# Interface substitutions in a minibinder against a bacterial SRPBCC domain-containing protein

The target is an SRPBCC domain-containing protein from bacteria.

Target sequence: MNAVAERLVVKRTFKAPVERVYAAWTDAEQMKRWFAPGTMTVPSAEVDVREGGRYRVQMSEGGNDCEFHTTGGVYREVIPNERLVFTWQWEGSELETVVTLEFKSLSANETELTLIHEGFDSEETRDKHGQGWDGCLQNLAGFLE

Starting minibinder sequence: SGSMAPVFIDLLERPLKKAQKKLKDLLENGDGTPEEIRYYRRRIKTLKQRIQEYKDELAEAAQ

The predicted pose of the binder on its target:
Amino acid sequence: MNAVAERLVVKRTFKAPVERVYAAWTDAEQMKRWFAPGTMTVPSAEVDVREGGRYRVQMSEGGNDCEFHTTGGVYREVIPNERLVFTWQWEGSELETVVTLEFKSLSANETELTLIHEGFDSEETRDKHGQGWDGCLQNLAGFLE
Amino acid sequence: SGSMAPVFIDLLERPLKKAQKKLKDLLENGDGTPEEIRYYRRRIKTLKQRIQEYKDELAEAAQ
């Protein structure tokens, strides 16, 4: 009996208007600026932000094109400045998961983002993704603030 | 905390195991050309090195 892992939930407040936080998740050129920690780059980011649209983000450790980590999926819900739901699957993995982003305007320059990631086949895989999201959202904060 | 290295280790281990299995099959079947065997040996070495670099990164962060 293998239990399905409980969903990952991460909440973070950003000192930016909700439109700026939403744009950072929905504009390919902006995504290329904040998904790249340290020496990593994002050589390719493609988004078609509509229900049924696809996205694909490619990450590289730099200087070596054959060492990519690529993720992608399909947008299931798109509500501008309020909510995004999209599938998430690393290339080479059979595991498809779902990410939900909820954007709540707290003030003219303050937005609460709730990130929910679910469908993991183990708590270990979920927790590893939580570590990655913490780093990405820290980079997003730097990009926005 | 905040590192993607744990996820990337898992993602690299899958192609590593696949390459190891392919190399084993090529050697056991006797069908592998020298070029194929050399390719998979090099690929396995590279994948192992990348996995170790991520593990070293995690060990340094924990200090």

All structures and binding effects described here are computed predictions, not measurements.

## The binder's two helices and N-terminal loop

The first variant combines T46S and R50L in the binder's second helix and is predicted to weaken binding relative to the starting design. Binder Arg50 originally lies against target Glu61 and Glu67 and forms salt bridges with them, while Thr46 only grazes target Glu67. The variant cannot be placed reliably on the target. Removing a positive charge beside these carboxylates is a plausible cause, although the two substitutions are not separated.

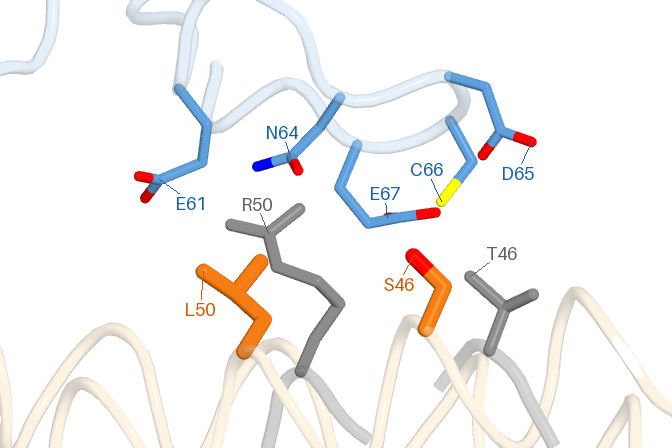
R50L and T46S near target Glu61 and Glu67, with old side chains in gray, new ones in orange and target residues in blue. Throughout, dashed lines are the polar contacts of just the one model drawn; only those that persist from model to model count as bonds in the text.

P6M with V7Y, in the first helix of the starting design, is predicted to impair binding. Before the change, binder Pro6 rests on target Lys128, and binder Val7 fits against target Trp90, Lys128 and His129. No dependable bound structure emerges afterward. Tyrosine may be too large for the space that valine fills, but either substitution could be responsible.

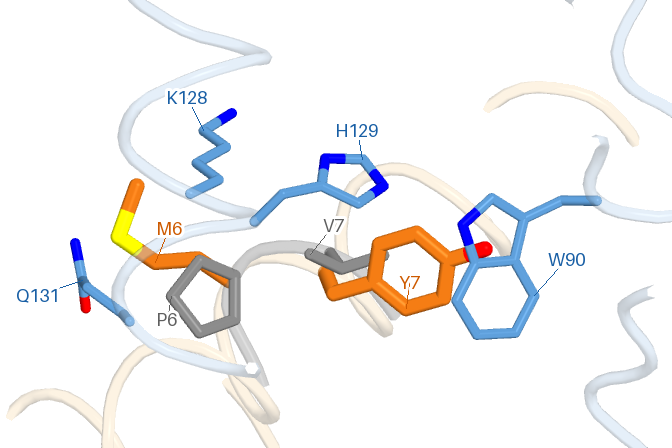
V7Y and P6M overlaid on the earlier design's pose, with target Trp90, Lys128, His129 and Gln131.

On its own, P6E is predicted to be harmful. Glutamate could in principle pair with target Lys128, but the variant's position is too uncertain to show such a contact. Proline's compact ring packs against that lysine and suits the first turn of a helix, so its shape may matter more here than a complementary charge.

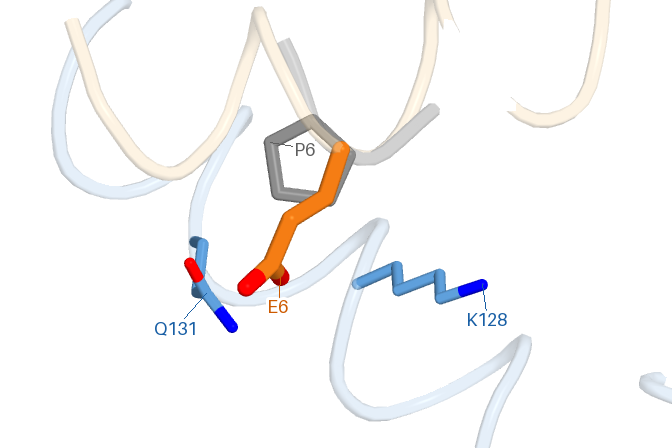
P6E overlaid on the earlier design's pose, beside target Lys128 and Gln131.

Pairing G2L with L11V is predicted to weaken binding. In the starting design, Gly2 of the binder's N-terminal loop makes a backbone-to-backbone hydrogen bond with target Gln131, and binder Leu11 leans on target Trp90. The new contacts cannot be assigned with confidence. Valine is shorter than leucine and less favorable in a helix, which may contribute alongside any effect on the loop.

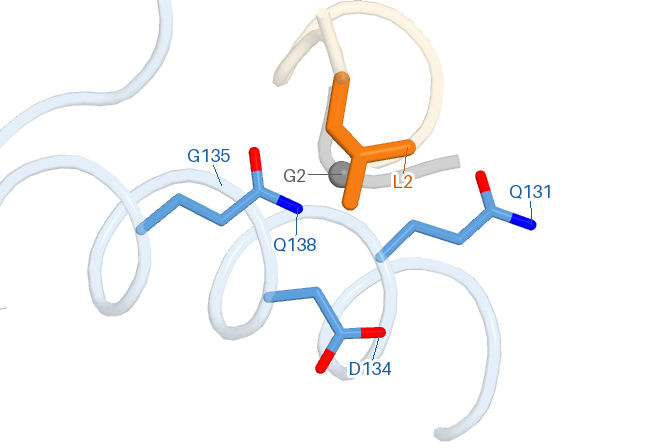
G2L near target Gln131, Asp134, Gly135 and Gln138.

The substitution D10Y is predicted to impair binding. Binder Asp10 both packs against target Lys128 and forms a salt bridge with it, whereas the tyrosine variant has no well-defined binding mode. A neutral aromatic side chain cannot reproduce the ion pair, suggesting that this position benefits from a negative charge.

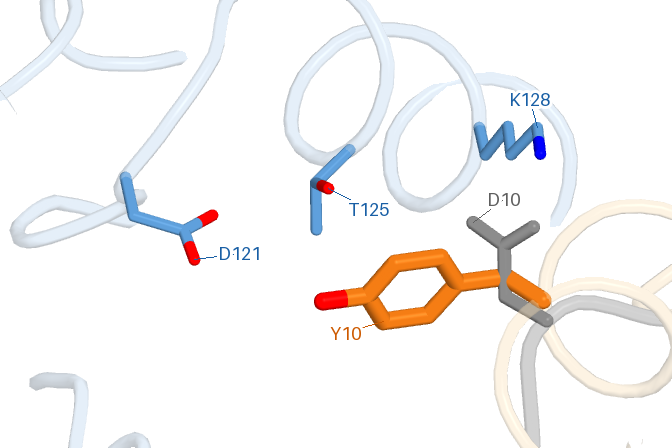
D10Y with target Asp121, Thr125 and Lys128.

L11S is predicted to be harmful, so the starting design remains the best design so far. Binder Leu11 offers a nonpolar surface to the indole ring of target Trp90. A small, polar serine would probably leave that ring less covered, though the modelled complex is too uncertain to confirm this.

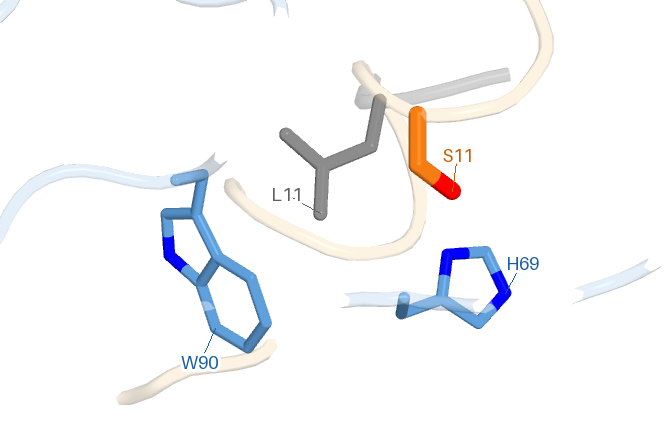
L11S overlaid on the earlier design's pose, next to target His69 and Trp90.

## Around target His69, and the binder's N-terminus

P15R, in the binder's first helix, is predicted to improve binding and is carried forward. Pro15 has no persistent contact with the target. Arginine forms a salt bridge with target Glu67 and hydrogen bonds to His69 and the backbone of Phe68. Elsewhere, binder Leu12 gains packing against target Glu67, while binder Tyr54 loses its hydrogen bond to target His69. The long, charged side chain probably helps by reaching polar groups that proline cannot engage.

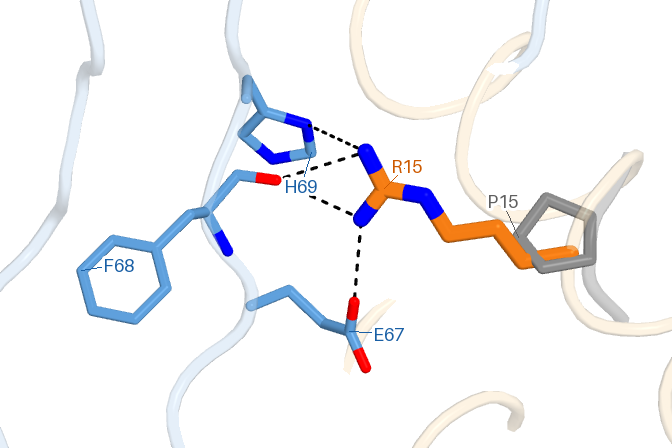
P15R with target Glu67, Phe68 and His69.

Against this new best design so far, F8L is predicted to weaken binding. Binder Phe8 sits among target Met40, Met59, His69 and Trp90. Leucine keeps Met40 and His69 but no longer reaches Met59 or Trp90. Hydrophobic character alone appears insufficient, and the broad phenyl ring probably spans this patch better.

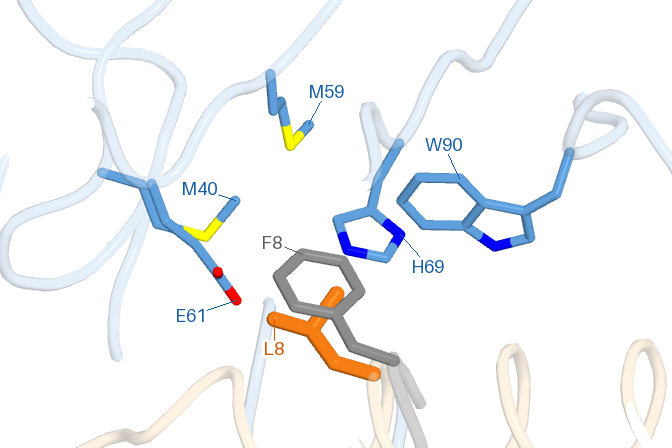
F8L among target Met40, Met59, Glu61, His69 and Trp90.

Together, G2N and F8Y are predicted to impair binding. Binder Tyr8 retains packing with target Met40, His69 and Trp90 but loses Met59. Binder Gly2, which in the best design so far only skims the target, becomes an asparagine resting on target Met40, and binder Ser3 gains a hydrogen bond to the backbone of target Gln131. The tyrosine hydroxyl may fit poorly in a largely nonpolar site, but its effect cannot be separated from that of the loop change.

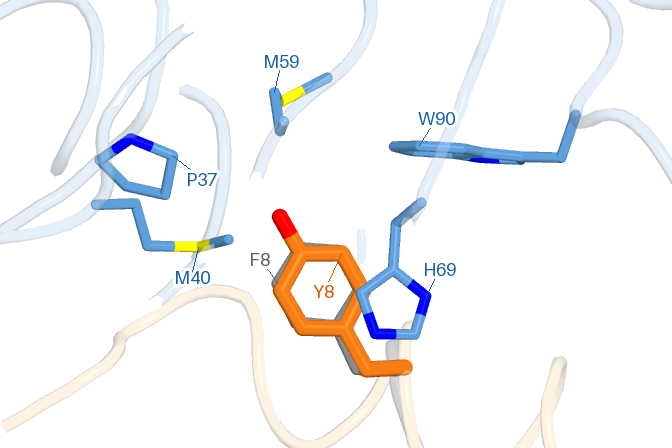
F8Y with target Pro37, Met40, Met59, His69 and Trp90.

G2A alone is predicted to weaken binding greatly. Binder Gly2 makes only glancing contact with target Pro37, Gln131, Asp134 and Gly135, yet adding a methyl group leaves no reliable bound arrangement. These light contacts do not explain so large an effect. A shift in the loop's preferred conformation is one possibility.

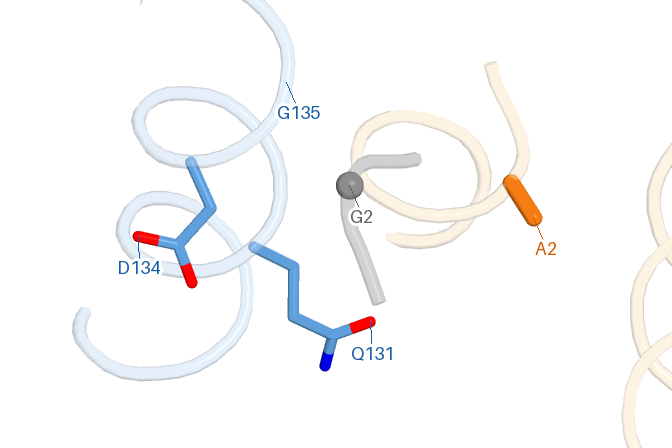
G2A overlaid on the earlier design's pose, near target Gln131, Asp134 and Gly135.

## The target's acidic loop and neighboring aromatic residues

The combination of R14I and R50K is predicted to strengthen binding greatly, and both substitutions join P15R in the best design so far. Binder position 14 stays peripheral, with arginine brushing target Ser93 and isoleucine brushing target Gly92. At binder position 50, lysine preserves the salt bridge that arginine makes with target Glu61. Such similar contacts do not account for the size of the gain, and neither substitution can be credited individually.

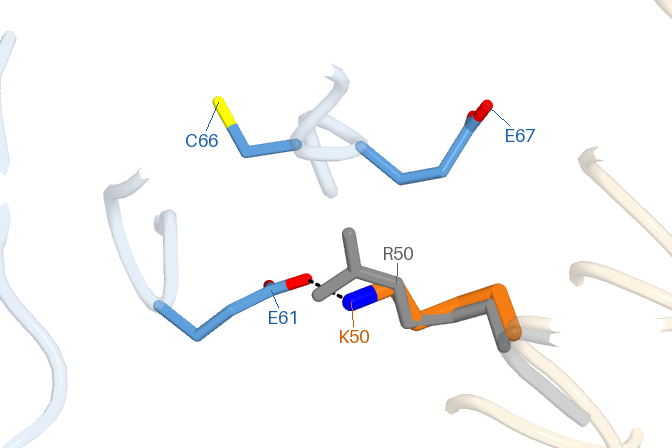
R50K beside target Glu61, Cys66 and Glu67.

Introducing V7Q and F8Y into that design is predicted to be very harmful. Binder Val7 and Phe8 both contact target Trp90, with valine also meeting Lys128 and His129 and phenylalanine meeting Met40, Met59 and His69. The variant has no trustworthy placement. Both substitutions add polar groups to the middle of the packed surface, where shedding water without finding hydrogen-bond partners would probably be costly.

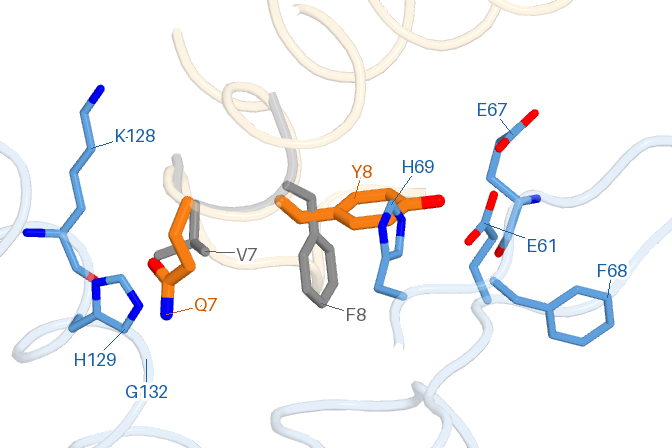
F8Y and V7Q overlaid on the earlier design's pose, with target residues including Glu61, His69, Lys128 and His129.

F8N is predicted to impair binding. Binder Asn8 keeps contact with target His69 but gives up Met40, Met59 and Trp90. Other binder residues gain packing, Met4 with target Met40, Leu11 with target His69 and Lys50 with target Glu67, apparently without making up the loss. As with leucine, the result suggests that position 8 needs a large, flat, nonpolar side chain.

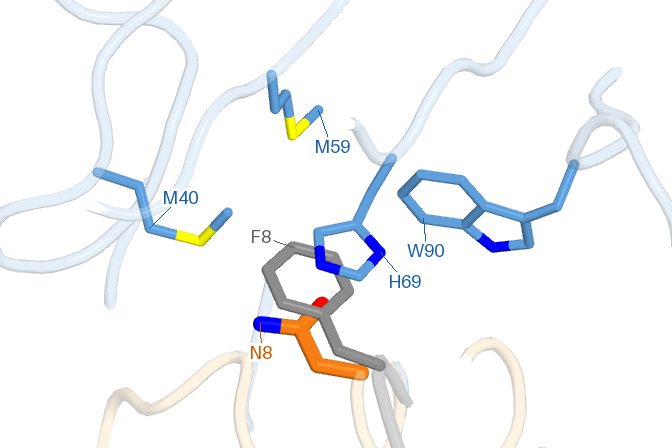
F8N among target Met40, Met59, His69 and Trp90.

G2N with Y54H is predicted to be harmless but to offer no clear gain, and the pair is not carried forward. Binder Tyr54 hydrogen bonds to target Glu61 and His69 in the best design so far, and histidine keeps only the Glu61 bond. Binder Asn2, like glycine, touches the target lightly, now at Pro37 and Met40. Binder Leu11 gains packing with target His69, while binder Ser3 loses its backbone bond to target Gln131. Unless the substitutions offset each other, both positions tolerate some change, so glycine does not seem strictly required at position 2.

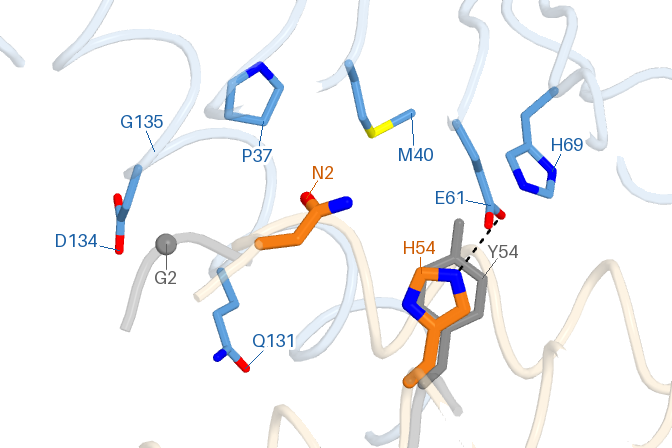
Y54H and G2N with target residues including Pro37, Met40, Glu61, His69 and Gln131.

The R15A variant is predicted to weaken binding. Alanine makes no lasting target contact, so the salt bridge to target Glu67 and the hydrogen bonds to Phe68 and His69 disappear, although binder Lys50 now packs against Glu67. Alanine is a good helix former, which suggests that the earlier benefit of P15R depends on the arginine side chain and not merely on removing proline from a helix.

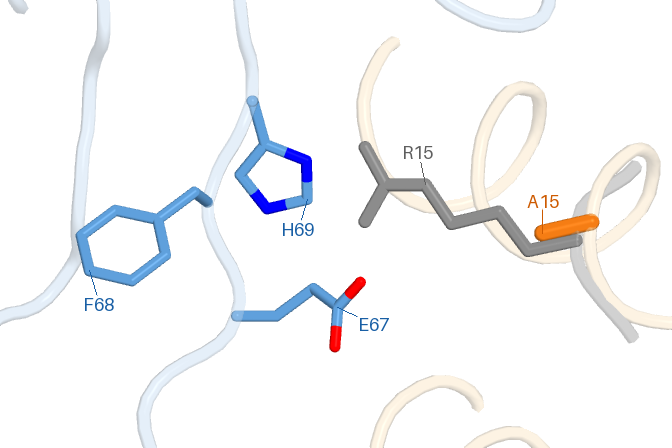
R15A next to target Glu67, Phe68 and His69.

## Along the binder's first helix and adjoining loop

M4W is predicted to improve binding and is added to the best design so far. Binder Met4 lies against target Pro37, Trp90 and Gly132. Tryptophan retains these partners and also reaches target Met59, Trp88, His129, Trp133 and Cys136. Its large, rigid indole appears to fill an aromatic and sulfur-rich pocket between the target's strands and helix that methionine occupies only partly.

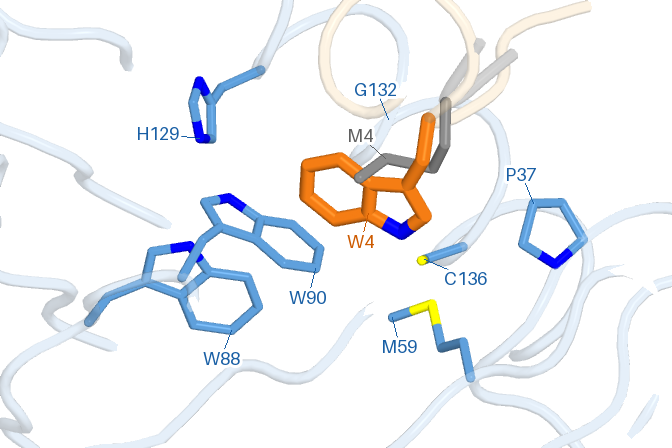
M4W with target Pro37, Met59, Trp88, Trp90, His129, Gly132 and Cys136.

On that background, S3A with F8Q is predicted to be harmful. Binder Ser3 forms main-chain hydrogen bonds with target Gln131 and Gly132. Alanine keeps only the Gly132 bond, while packing against target Pro37 and Gly132. Binder Gln8 still meets target Met40 and His69 but loses Met59 and Trp90. This repeats the pattern of F8L and makes position 8 a likely contributor, though the loop substitution may matter too.

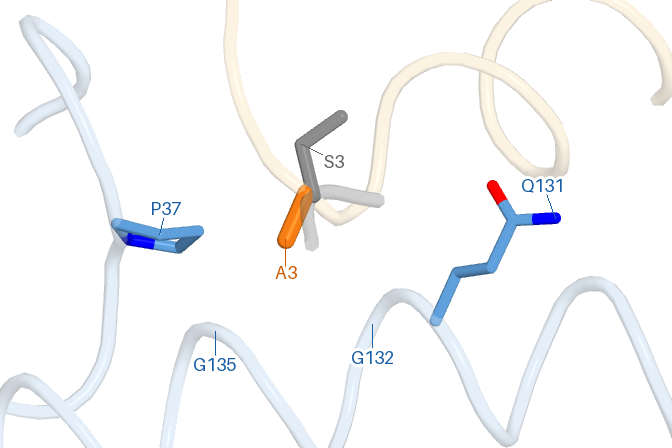
S3A near target Pro37, Gln131, Gly132 and Gly135.

R15L is predicted to impair binding and is not retained. Leucine finds no stable partner in place of arginine's polar bonds to target Glu67, Phe68 and His69. Binder Glu57 also comes close to target Glu61, a potentially repulsive pairing. Taken with the alanine and proline results, this suggests that position 15 needs charge and hydrogen-bond donors, which nonpolar bulk cannot replace.

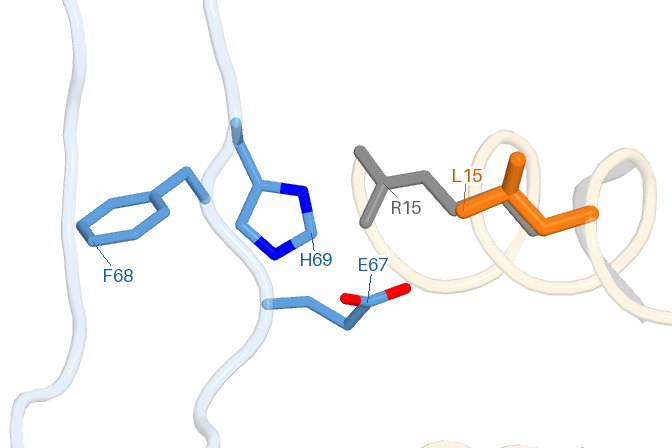
R15L beside target Glu67, Phe68 and His69.

## The interface as a whole

The best design overall carries M4W, R14I, P15R and R50K. Together these substitutions are predicted to strengthen binding greatly over the starting design, and the interface is modelled with confidence.

Final minibinder sequence: SGSWAPVFIDLLEIRLKKAQKKLKDLLENGDGTPEEIRYYRRRIKTLKQKIQEYKDELAEAAQ

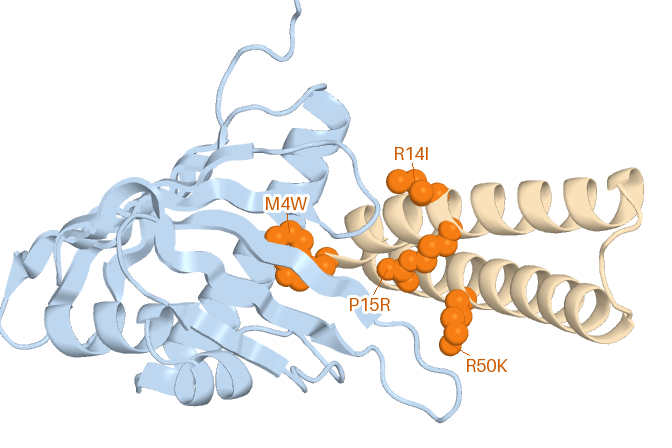
The whole final complex, with the target in pale blue, the binder in pale orange and side chains that differ from the start as orange spheres.

The predictions favor a nonpolar face on the binder's first helix, built around target Trp90. Binder position 4 prefers tryptophan to methionine for the pocket that includes target Trp88 and Trp133, and position 8 prefers phenylalanine, which reaches both target Met59 and Trp90. Binder Val7 and Leu11 complete this face, while Pro6 and a negatively charged Asp10 engage target Lys128.

Beside this core, the predictions favor positive charge facing the target's acidic loop. Binder Arg15 has the clearest support, linking target Glu67, Phe68 and His69. Binder Lys50 pairs with target Glu61 and hydrogen bonds to the backbone of Asp65, although its benefit is seen only together with Ile14. In the final model, binder Arg43 also pairs with target Glu67, binder Tyr54 hydrogen bonds to target Glu61, and the backbone of binder Ser3 holds target Gln131 and Gly132.

The changes to avoid in the binder, according to these predictions, are smaller or more polar side chains at positions 8 and 11, nonpolar residues at position 15, glutamate at position 6 and tyrosine at position 10. Losing the charge at position 50 or enlarging Val7 is also suspect, though seen only in combinations. At position 2, alanine is strongly disfavored and asparagine can be tolerated, leaving glycine as the best-supported choice.